# Reading a Binder Against an HK97 gp10 Family Protein

Our target is an HK97 gp10 family phage protein from Haloferuviridae, and the chain shown here may be only one domain of it. The binder is a minibinder of 68 residues: one strand, then two helices. Every structure and every verdict on binding below comes from computation, not from the bench.

The target's sequence: MLNAEVNARIDVSAADVLEAHRDRIKKAADLGVSVAREEVPVDTGTLKTSIFSPEFRGDDVVYGATAGNAAPMEYGTQPGHRPPIRPLADWAERIGKDRGFGIYVATQVIPEQGVQAQPYLRPSVERMRPWLDNHGLDL

The starting binder's sequence: QHEVAVRISQGADLAALERAAERIRELIRRIERDDPNDPRLRRLRNALRELLPYIRRARARLRRRRAR

Structure prediction before any mutation:
Amino acid sequence: MLNAEVNARIDVSAADVLEAHRDRIKKAADLGVSVAREEVPVDTGTLKTSIFSPEFRGDDVVYGATAGNAAPMEYGTQPGHRPPIRPLADWAERIGKDRGFGIYVATQVIPEQGVQAQPYLRPSVERMRPWLDNHGLDL
Amino acid sequence: QHEVAVRISQGADLAALERAAERIRELIRRIERDDPNDPRLRRLRNALRELLPYIRRARARLRRRRAR
């Protein structure tokens, strides 16, 4: 009897099922943003602040970062990349070194070695997967 | 502006949508067994009629992305 009453509430349209699925994917993306904000390296806070809340873009939910260093931080760079000098000189001062250290990093170190990746989005995706597995679509 | 993004398709986790469709089928079978004239049956069958093509299209989109 109680099970029959609970099952009676599942008389829903396809639109209701798809909306619930859409909302569930959005909640997973909210977790992804939270994780990305925890994982991102913090310097001025500009990269962290540029992490935007999930948006619907057609059939997709999208989140990410828009700071100029978003891609190099996530993926790193190959040798030969020549970064802007002034931001690295400013960075050197923020970490307690002189600007000359930052200029050296920009003109010698990064072009010779590239930048090692410090992913912040990849870990967020890895955390969303078990969340989705544990939070199924309720009917 | 250079954006680095995670994109999550509604077709992601299609298994969840397929399980929802199977649950609707189970409900139809159960209700039909108890009362084949139950008005919920028409609505549940309509839900499947609309949901299954969506799942099929989403699966096809996913296969196209993998083939690239």

What does the target's site offer? Its centre is a strand, F56 to A65, with D59 and D60 at one end and the greasier V61, V62 and Y63 further along. Around it lie helices that present V17, L18, I25, L121, V125 and M128, with R22 and R24 close by. A loop carries D11, and near the chain's end sit G136 and L137.

The starting binder lays its own strand alongside the target's. Binder V4, V6 and I8 pair backbone to backbone with target A65, Y63 and V61. A loop from about Q10 to D13 leads into the first helix, where binder L17 meets target L18 and H21. From the second helix, binder L51 and Y54 also reach L18, while R61 and R65 form salt bridges with D59 and D60.

We change this binder step by step. "The parent" always means the best design so far.

## 1. A12S, R30D and R43L

Take three mutations together: A to S at position 12, R to D at position 30, and R to L at position 43. In the parent, loop residue A12 only grazes target H21 and I25. R30, on the first helix, has no steady target contact. R43, on the second helix, lies against target D11 and forms a salt bridge with it. Which binds the target more tightly, this variant or the parent?

The parent, by prediction, and it stays in place. The variant's modelled placement is too uncertain for its new contacts to be read. One likely cost is at position 43, where leucine has no charge to pair with D11, but the three mutations are not separated.

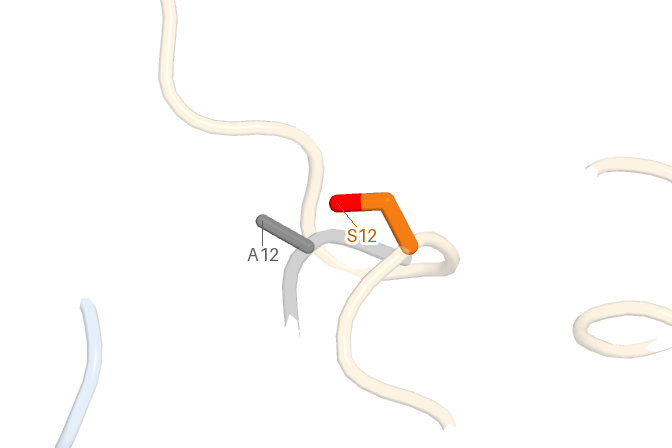
A12S in close-up, with the old side chain gray and the new one orange; target residues would be blue, but none is close enough to be drawn. Throughout, dashed lines are the polar contacts of just the one model drawn; the text goes by what most predictions agree on, which may be fewer bonds.

## 2. D13Y

Now a single mutation: D to Y at position 13, in the loop before the first helix. The parent's D13 forms a salt bridge with target R24. Does exchanging it for tyrosine disrupt the binder's association with the target?

Yes, association is predicted to be weaker, and the parent is kept. Tyrosine carries no negative charge to offer R24. Whether that is the cause stays open, because the model does not settle on a trustworthy position for this variant.

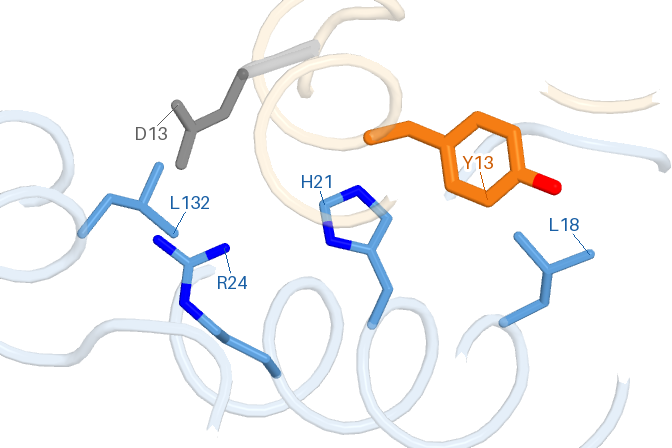
D13Y laid onto the earlier design's pose, with target residues L18, H21, R24 and L132.

## 3. L17K, R40Y and L44M

Here we have L to K at position 17, on the first helix, with R to Y at position 40 and L to M at position 44, both on the second. The parent's L17 nestles against target L18 and H21. Its R40 only just reaches target N7, and its L44 has slight contact with target I10 and V12. Weaker or stronger: the binder with all three?

Weaker, according to the prediction, so the parent remains. No dependable set of new contacts emerges. A plausible reason is that L17K puts a charged side chain where a greasy one met L18, though the other two mutations may contribute.

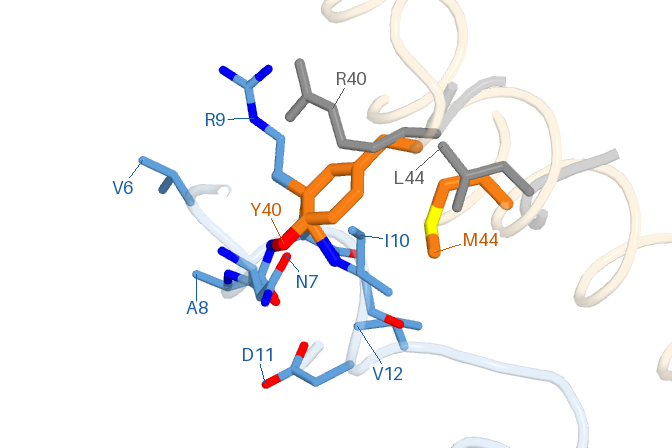
R40Y and L44M, with target residues V6, N7, A8, R9, I10, D11 and V12.

## 4. V4T

Move to the binder's strand, and change V to T at position 4. The parent's V4 pairs through its backbone with target A65, and its side chain packs against A70, A71, E74, Y75 and L121. Is there any binding benefit from a threonine here?

No predicted benefit, and no predicted harm: the two designs come out about level, and the parent is retained. T4 keeps the backbone pairing with A65 and the packing on A70 and A71, but loses its contact with E74, Y75 and L121. In exchange, its side chain hydrogen-bonds to the backbone of A71. That new polar contact may offset the lost greasy ones.

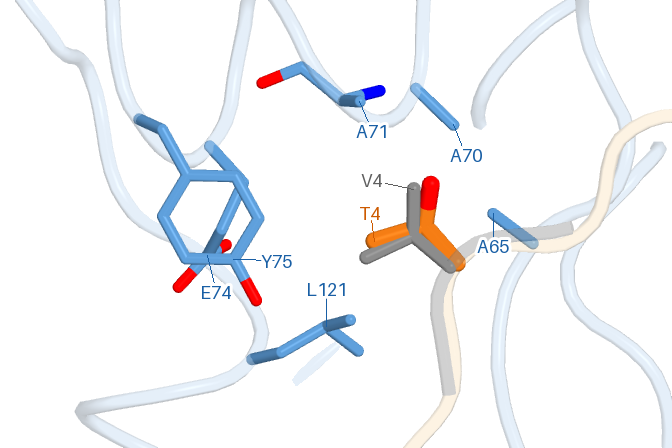
V4T, with target residues A65, A70, A71, E74, Y75 and L121.

## 5. V4T and I8V

Keep that same V to T at position 4, and add I to V at position 8, further along the strand. The parent's V4 has the contacts we have just seen. Its I8 pairs with the backbone of target V61 and packs against I25, A29 and M128. What is the consequence for target engagement?

Probably weaker engagement, the prediction says, and the parent stands. The pose is too doubtful to show what either new residue touches. Since V4T alone looks neutral, suspicion falls on I8V or on the pairing of the two, but no contact confirms it.

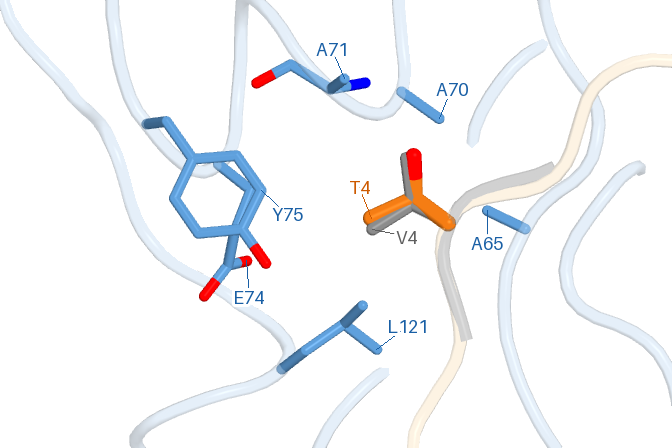
V4T, with target residues A65, A70, A71, E74, Y75 and L121.

## 6. I8V and L27R

What if I to V at position 8 is joined instead by L to R at position 27, on the first helix? The parent's I8 packs on target I25, A29 and M128 and pairs with V61, while its L27 rests on target I10. Compare this variant with the parent: which is predicted to bind more tightly?

The parent is, and it goes forward unchanged. Once more the variant has no reliable modelled position, so there are no new contacts to weigh and no way to divide the blame between the two mutations.

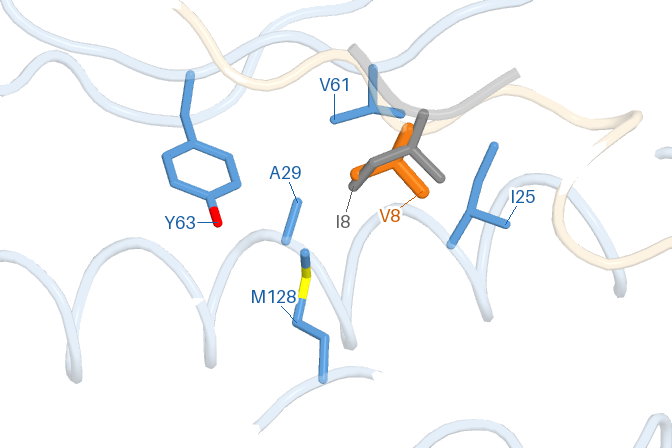
I8V, with target residues I25, A29, V61, Y63 and M128.

## 7. I8V, Q10L and G11Y

The I to V mutation at position 8 returns, this time with Q to L at position 10 and G to Y at position 11, both in the loop after the strand. In the parent, I8 has the contacts already described, Q10 packs on target D59, and G11 has no steady partner. Do these mutations disrupt association with the target?

No, association is predicted to be promoted, and this variant becomes the new parent. V8 keeps its backbone pairing with V61 and its packing on I25 and M128, losing only A29. L10 now packs on R22, I25, F56 and D59, and its backbone hydrogen-bonds to H21 and D59. Y11 packs on D59 and hydrogen-bonds to it. The gain probably comes from the loop, where leucine suits the greasy I25 and F56, but the three mutations arrive together.

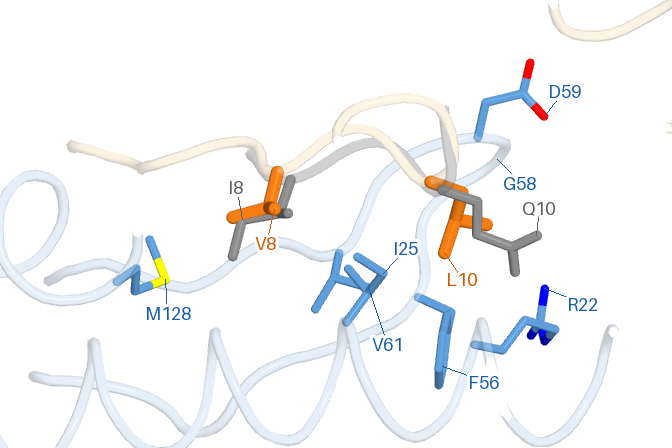
I8V and Q10L, with target residues R22, I25, F56, G58, D59, V61 and M128.

## 8. A16P and L27R

Two mutations fall on the first helix: A to P at position 16 and L to R at position 27. The new parent's A16 packs on target L137, and its L27 packs on target V6. Is the binder weaker or stronger with both?

Stronger, by prediction, and the variant is carried forward as the parent. P16 still packs on L137, and R27 now lies against target I10 instead of V6. These contacts are too similar to explain the improvement, and nothing here tells us which mutation matters.

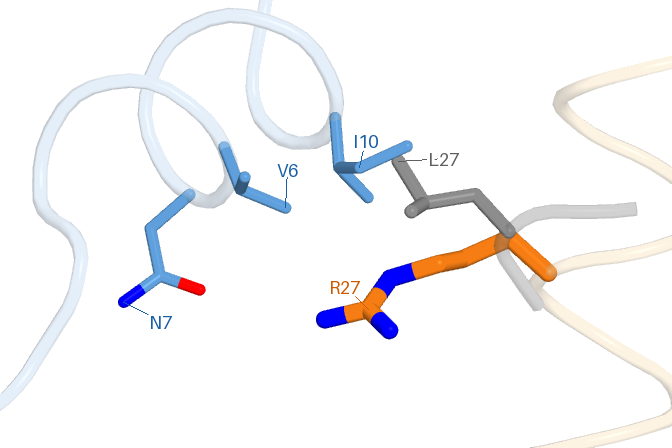
L27R, with target residues V6, N7 and I10.

## 9. L10I and R65Q

Return to the loop for L to I at position 10, and pair it with R to Q at position 65, on the second helix. The parent's L10 packs on target R22, I25, F56 and D59, with backbone hydrogen bonds to H21 and D59. Its R65 forms a salt bridge with target D60. Any binding benefit from this pair?

None; the prediction makes it a liability, and the parent is kept. I10 holds both backbone hydrogen bonds but packs only on D59, and Q65 has no steady target contact. Lost greasy packing and a lost charge pair could each account for the drop, and this variant cannot separate them.

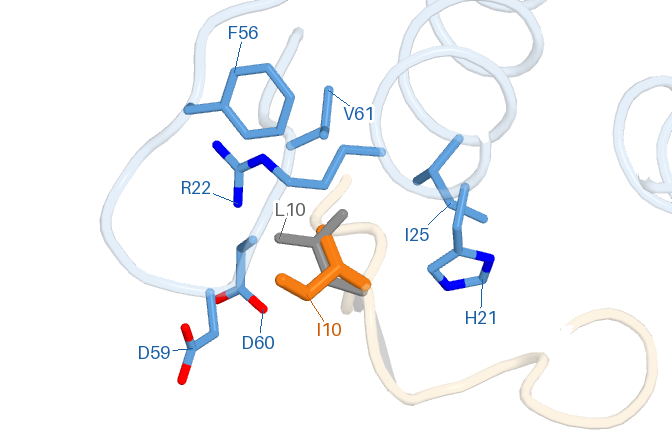
L10I, with target residues H21, R22, I25, F56, D59, D60 and V61.

## 10. V4M and S9L

Two strand residues grow larger: V to M at position 4 and S to L at position 9. The parent's V4 pairs with target A65 and packs on A70, A71, Y75 and L121. Its S9 merely brushes I25, D59 and D60. What should we predict for target engagement?

Probably much weaker engagement, and the parent survives. Yet M4 keeps every one of V4's contacts and adds E74. L9 has only marginal contact with D59 and D60. Elsewhere, binder Y11 loses its hydrogen bond to D59, while R7 gains a salt bridge with D60. One possible reason is that a bulky, greasy leucine is poorly matched to two acidic residues, but the contacts alone do not explain so large a fall.

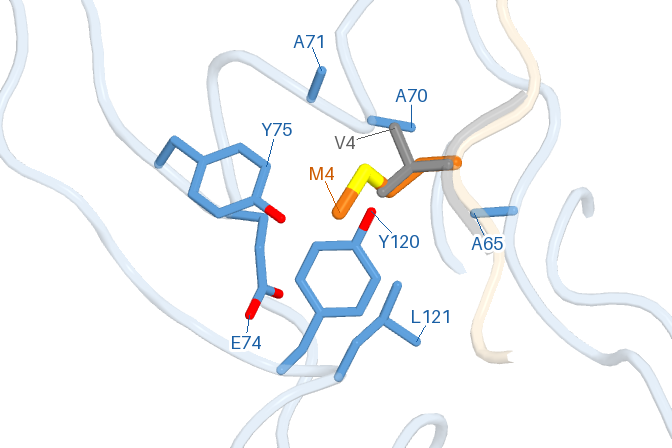
V4M, with target residues A65, A70, A71, E74, Y75, Y120 and L121.

## 11. E3I, P16D and Y54F

Three separate places change: E to I at position 3, just before the strand, P to D at position 16, and Y to F at position 54, on the second helix. In the parent, E3 packs on target F52 and forms a salt bridge with R57, P16 packs on L137, and Y54 packs on L18. Which design is predicted to bind more tightly?

The parent, by a wide margin, and it stays. The variant's pose cannot be trusted, so its contacts are unknown. Isoleucine cannot form E3's salt bridge, but with three mutations at once that is only one candidate cause.

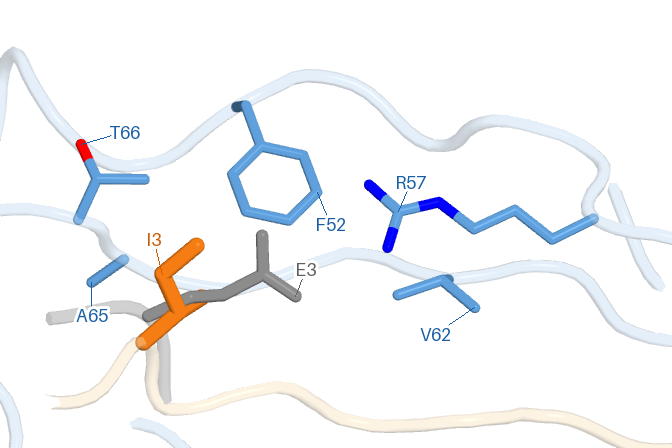
E3I, with target residues F52, R57, V62, A65 and T66.

## 12. P16D and L17T

Suppose P to D at position 16 comes instead with its neighbour, L to T at position 17. The parent's P16 packs on target L137, and its L17 sits against L18 and H21. Do the two mutations disrupt association?

Yes, and the predicted loss is large; the parent is retained. D16 still packs on L137, and its side chain even hydrogen-bonds to that residue's backbone. T17, however, only skims H21 and L137 and no longer reaches L18. Threonine is smaller and more polar than leucine, which may be the main cost, though P16D is not cleared.

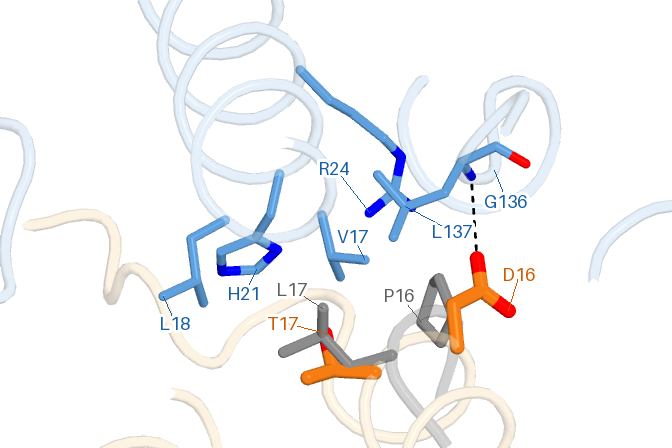
P16D and L17T, with target residues V17, L18, H21, R24, G136 and L137.

## 13. D13Y

We have met this mutation before: D to Y at position 13. The parent's D13 still forms its salt bridge with target R24, but the binder around it now carries L10, Y11 and P16. Weaker or stronger this time?

Stronger, the prediction says, and the variant becomes the parent. Y13 packs on target I25 and L132, and its backbone hydrogen-bonds to R24. Nearby, P16 now also packs on R24 and G136, and L17 on V17. Tyrosine's aromatic ring probably suits the greasy I25 and L132. Why the same mutation does worse in the starting design is not something the contacts reveal, but its surroundings have changed.

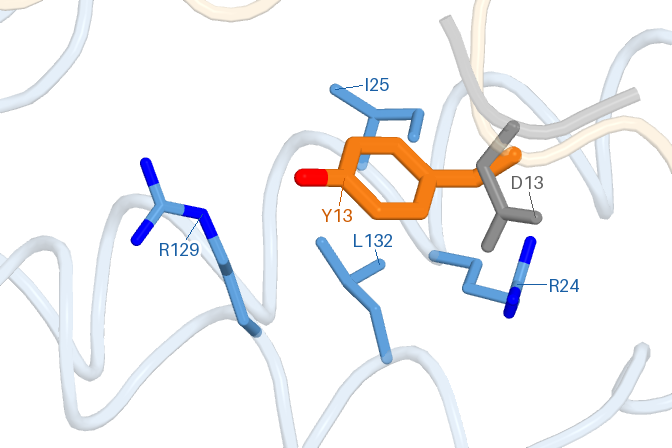
D13Y, with target residues R24, I25, R129 and L132.

## 14. E3D and R61K

Both mutations here preserve charge: E to D at position 3 and R to K at position 61, on the second helix. The parent's E3 packs on target F52 and forms a salt bridge with R57, and its R61 forms one with D59. Is there any benefit in the swap?

No predicted benefit, no predicted harm; the parent is kept. D3 only grazes A65, and K61 is merely near D59, so both salt bridges disappear. Aspartate's shorter side chain may explain the first loss. That the prediction hardly moves suggests that these two charge pairs add little here.

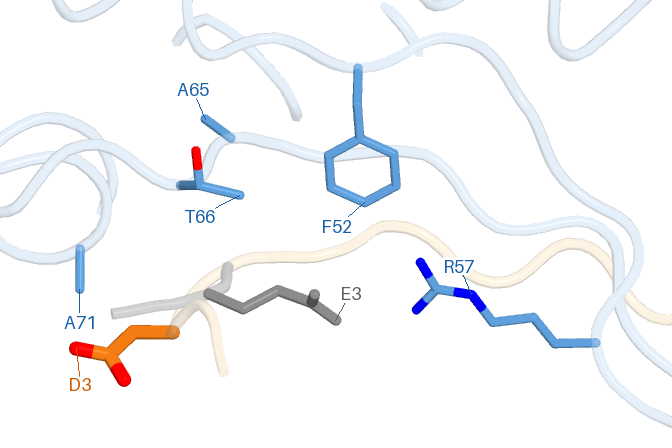
E3D, with target residues F52, R57, A65, T66 and A71.

## 15. S9F

Position 9 comes up again, now alone: S to F. The parent's S9 has only passing contact with target I25, D59 and D60. What does a phenylalanine do to target engagement?

Probably weakens it greatly, and the parent remains. F9 does pack on D59, so it gains a contact. But L10 no longer packs on R22, Y13 loses its backbone hydrogen bond to R24, and P16 leaves G136. A large, greasy ring beside acidic residues is likely a poor match, and the neighbouring loop seems to pay for it.

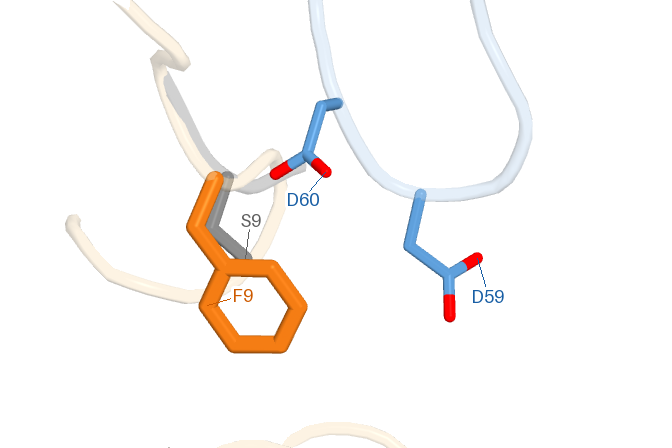
S9F, with target residues D59 and D60.

## 16. V4T and P53A

Finally, V to T at position 4 reappears, with P to A at position 53, on the second helix. The parent's V4 pairs with target A65 and packs on A70, A71, Y75 and L121. Its P53 has no steady target contact. Which is predicted to bind more tightly, the variant or the parent?

The variant is, and it replaces the parent. T4 keeps the pairing with A65 and the packing on A70, A71 and L121, and its side chain hydrogen-bonds to the backbone of A71. Only Y75 drops out. A53 still touches nothing steadily, and L17 loses its contact with V17. The polar bond at A71 may help, but V4T alone was neutral in the starting design, so the credit stays undivided.

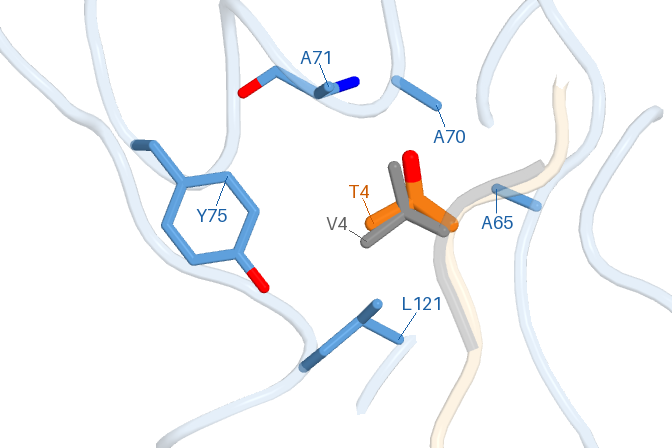
V4T, with target residues A65, A70, A71, Y75 and L121.

## What this target wants

The last variant is the overall best, with a large predicted improvement over the starting design. Its sequence: QHETAVRVSLYAYLAPLERAAERIRERIRRIERDDPNDPRLRRLRNALRELLAYIRRARARLRRRRAR

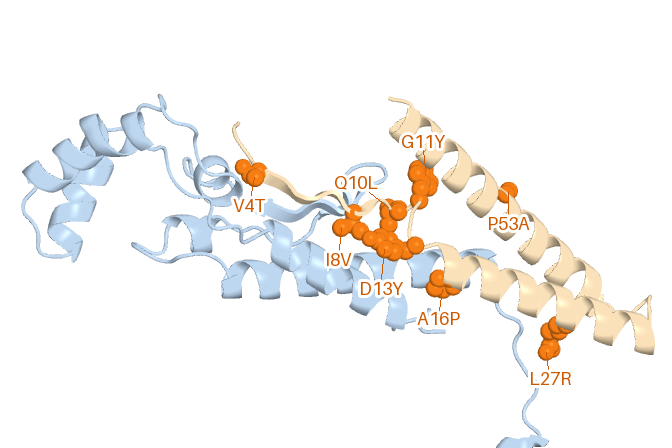
The whole final complex, with the target pale blue, the binder pale orange, and the side chains that differ from the start shown as orange spheres.

So what do the predictions favor? First, a binder strand paired with target V61, Y63 and A65. At position 4, a small threonine that can also hydrogen-bond to the backbone of A71 does at least as well as valine. At position 8, valine works in the best design, though it appears in losing combinations too. Position 9 should stay small and polar: phenylalanine alone is predicted to be very costly beside D59 and D60, and leucine fares badly in company.

Next, the loop. Leucine at position 10 covers I25 and F56, and tyrosine at position 11 meets D59. Tyrosine at position 13 reaches I25 and L132, but its value depends on the surrounding design.

On the first helix, keep a greasy leucine at position 17 against L18, since both lysine and threonine appear only in weaker variants. Proline at position 16 is favored over aspartate, with the caution that neither is tested alone.

On the second helix, L51 and Y54 supply further greasy contact with L18. Arginine at position 65 pairs with D60, and losing it may hurt. The charge pairs of E3 and R61 seem more expendable, as long as the charge itself is kept.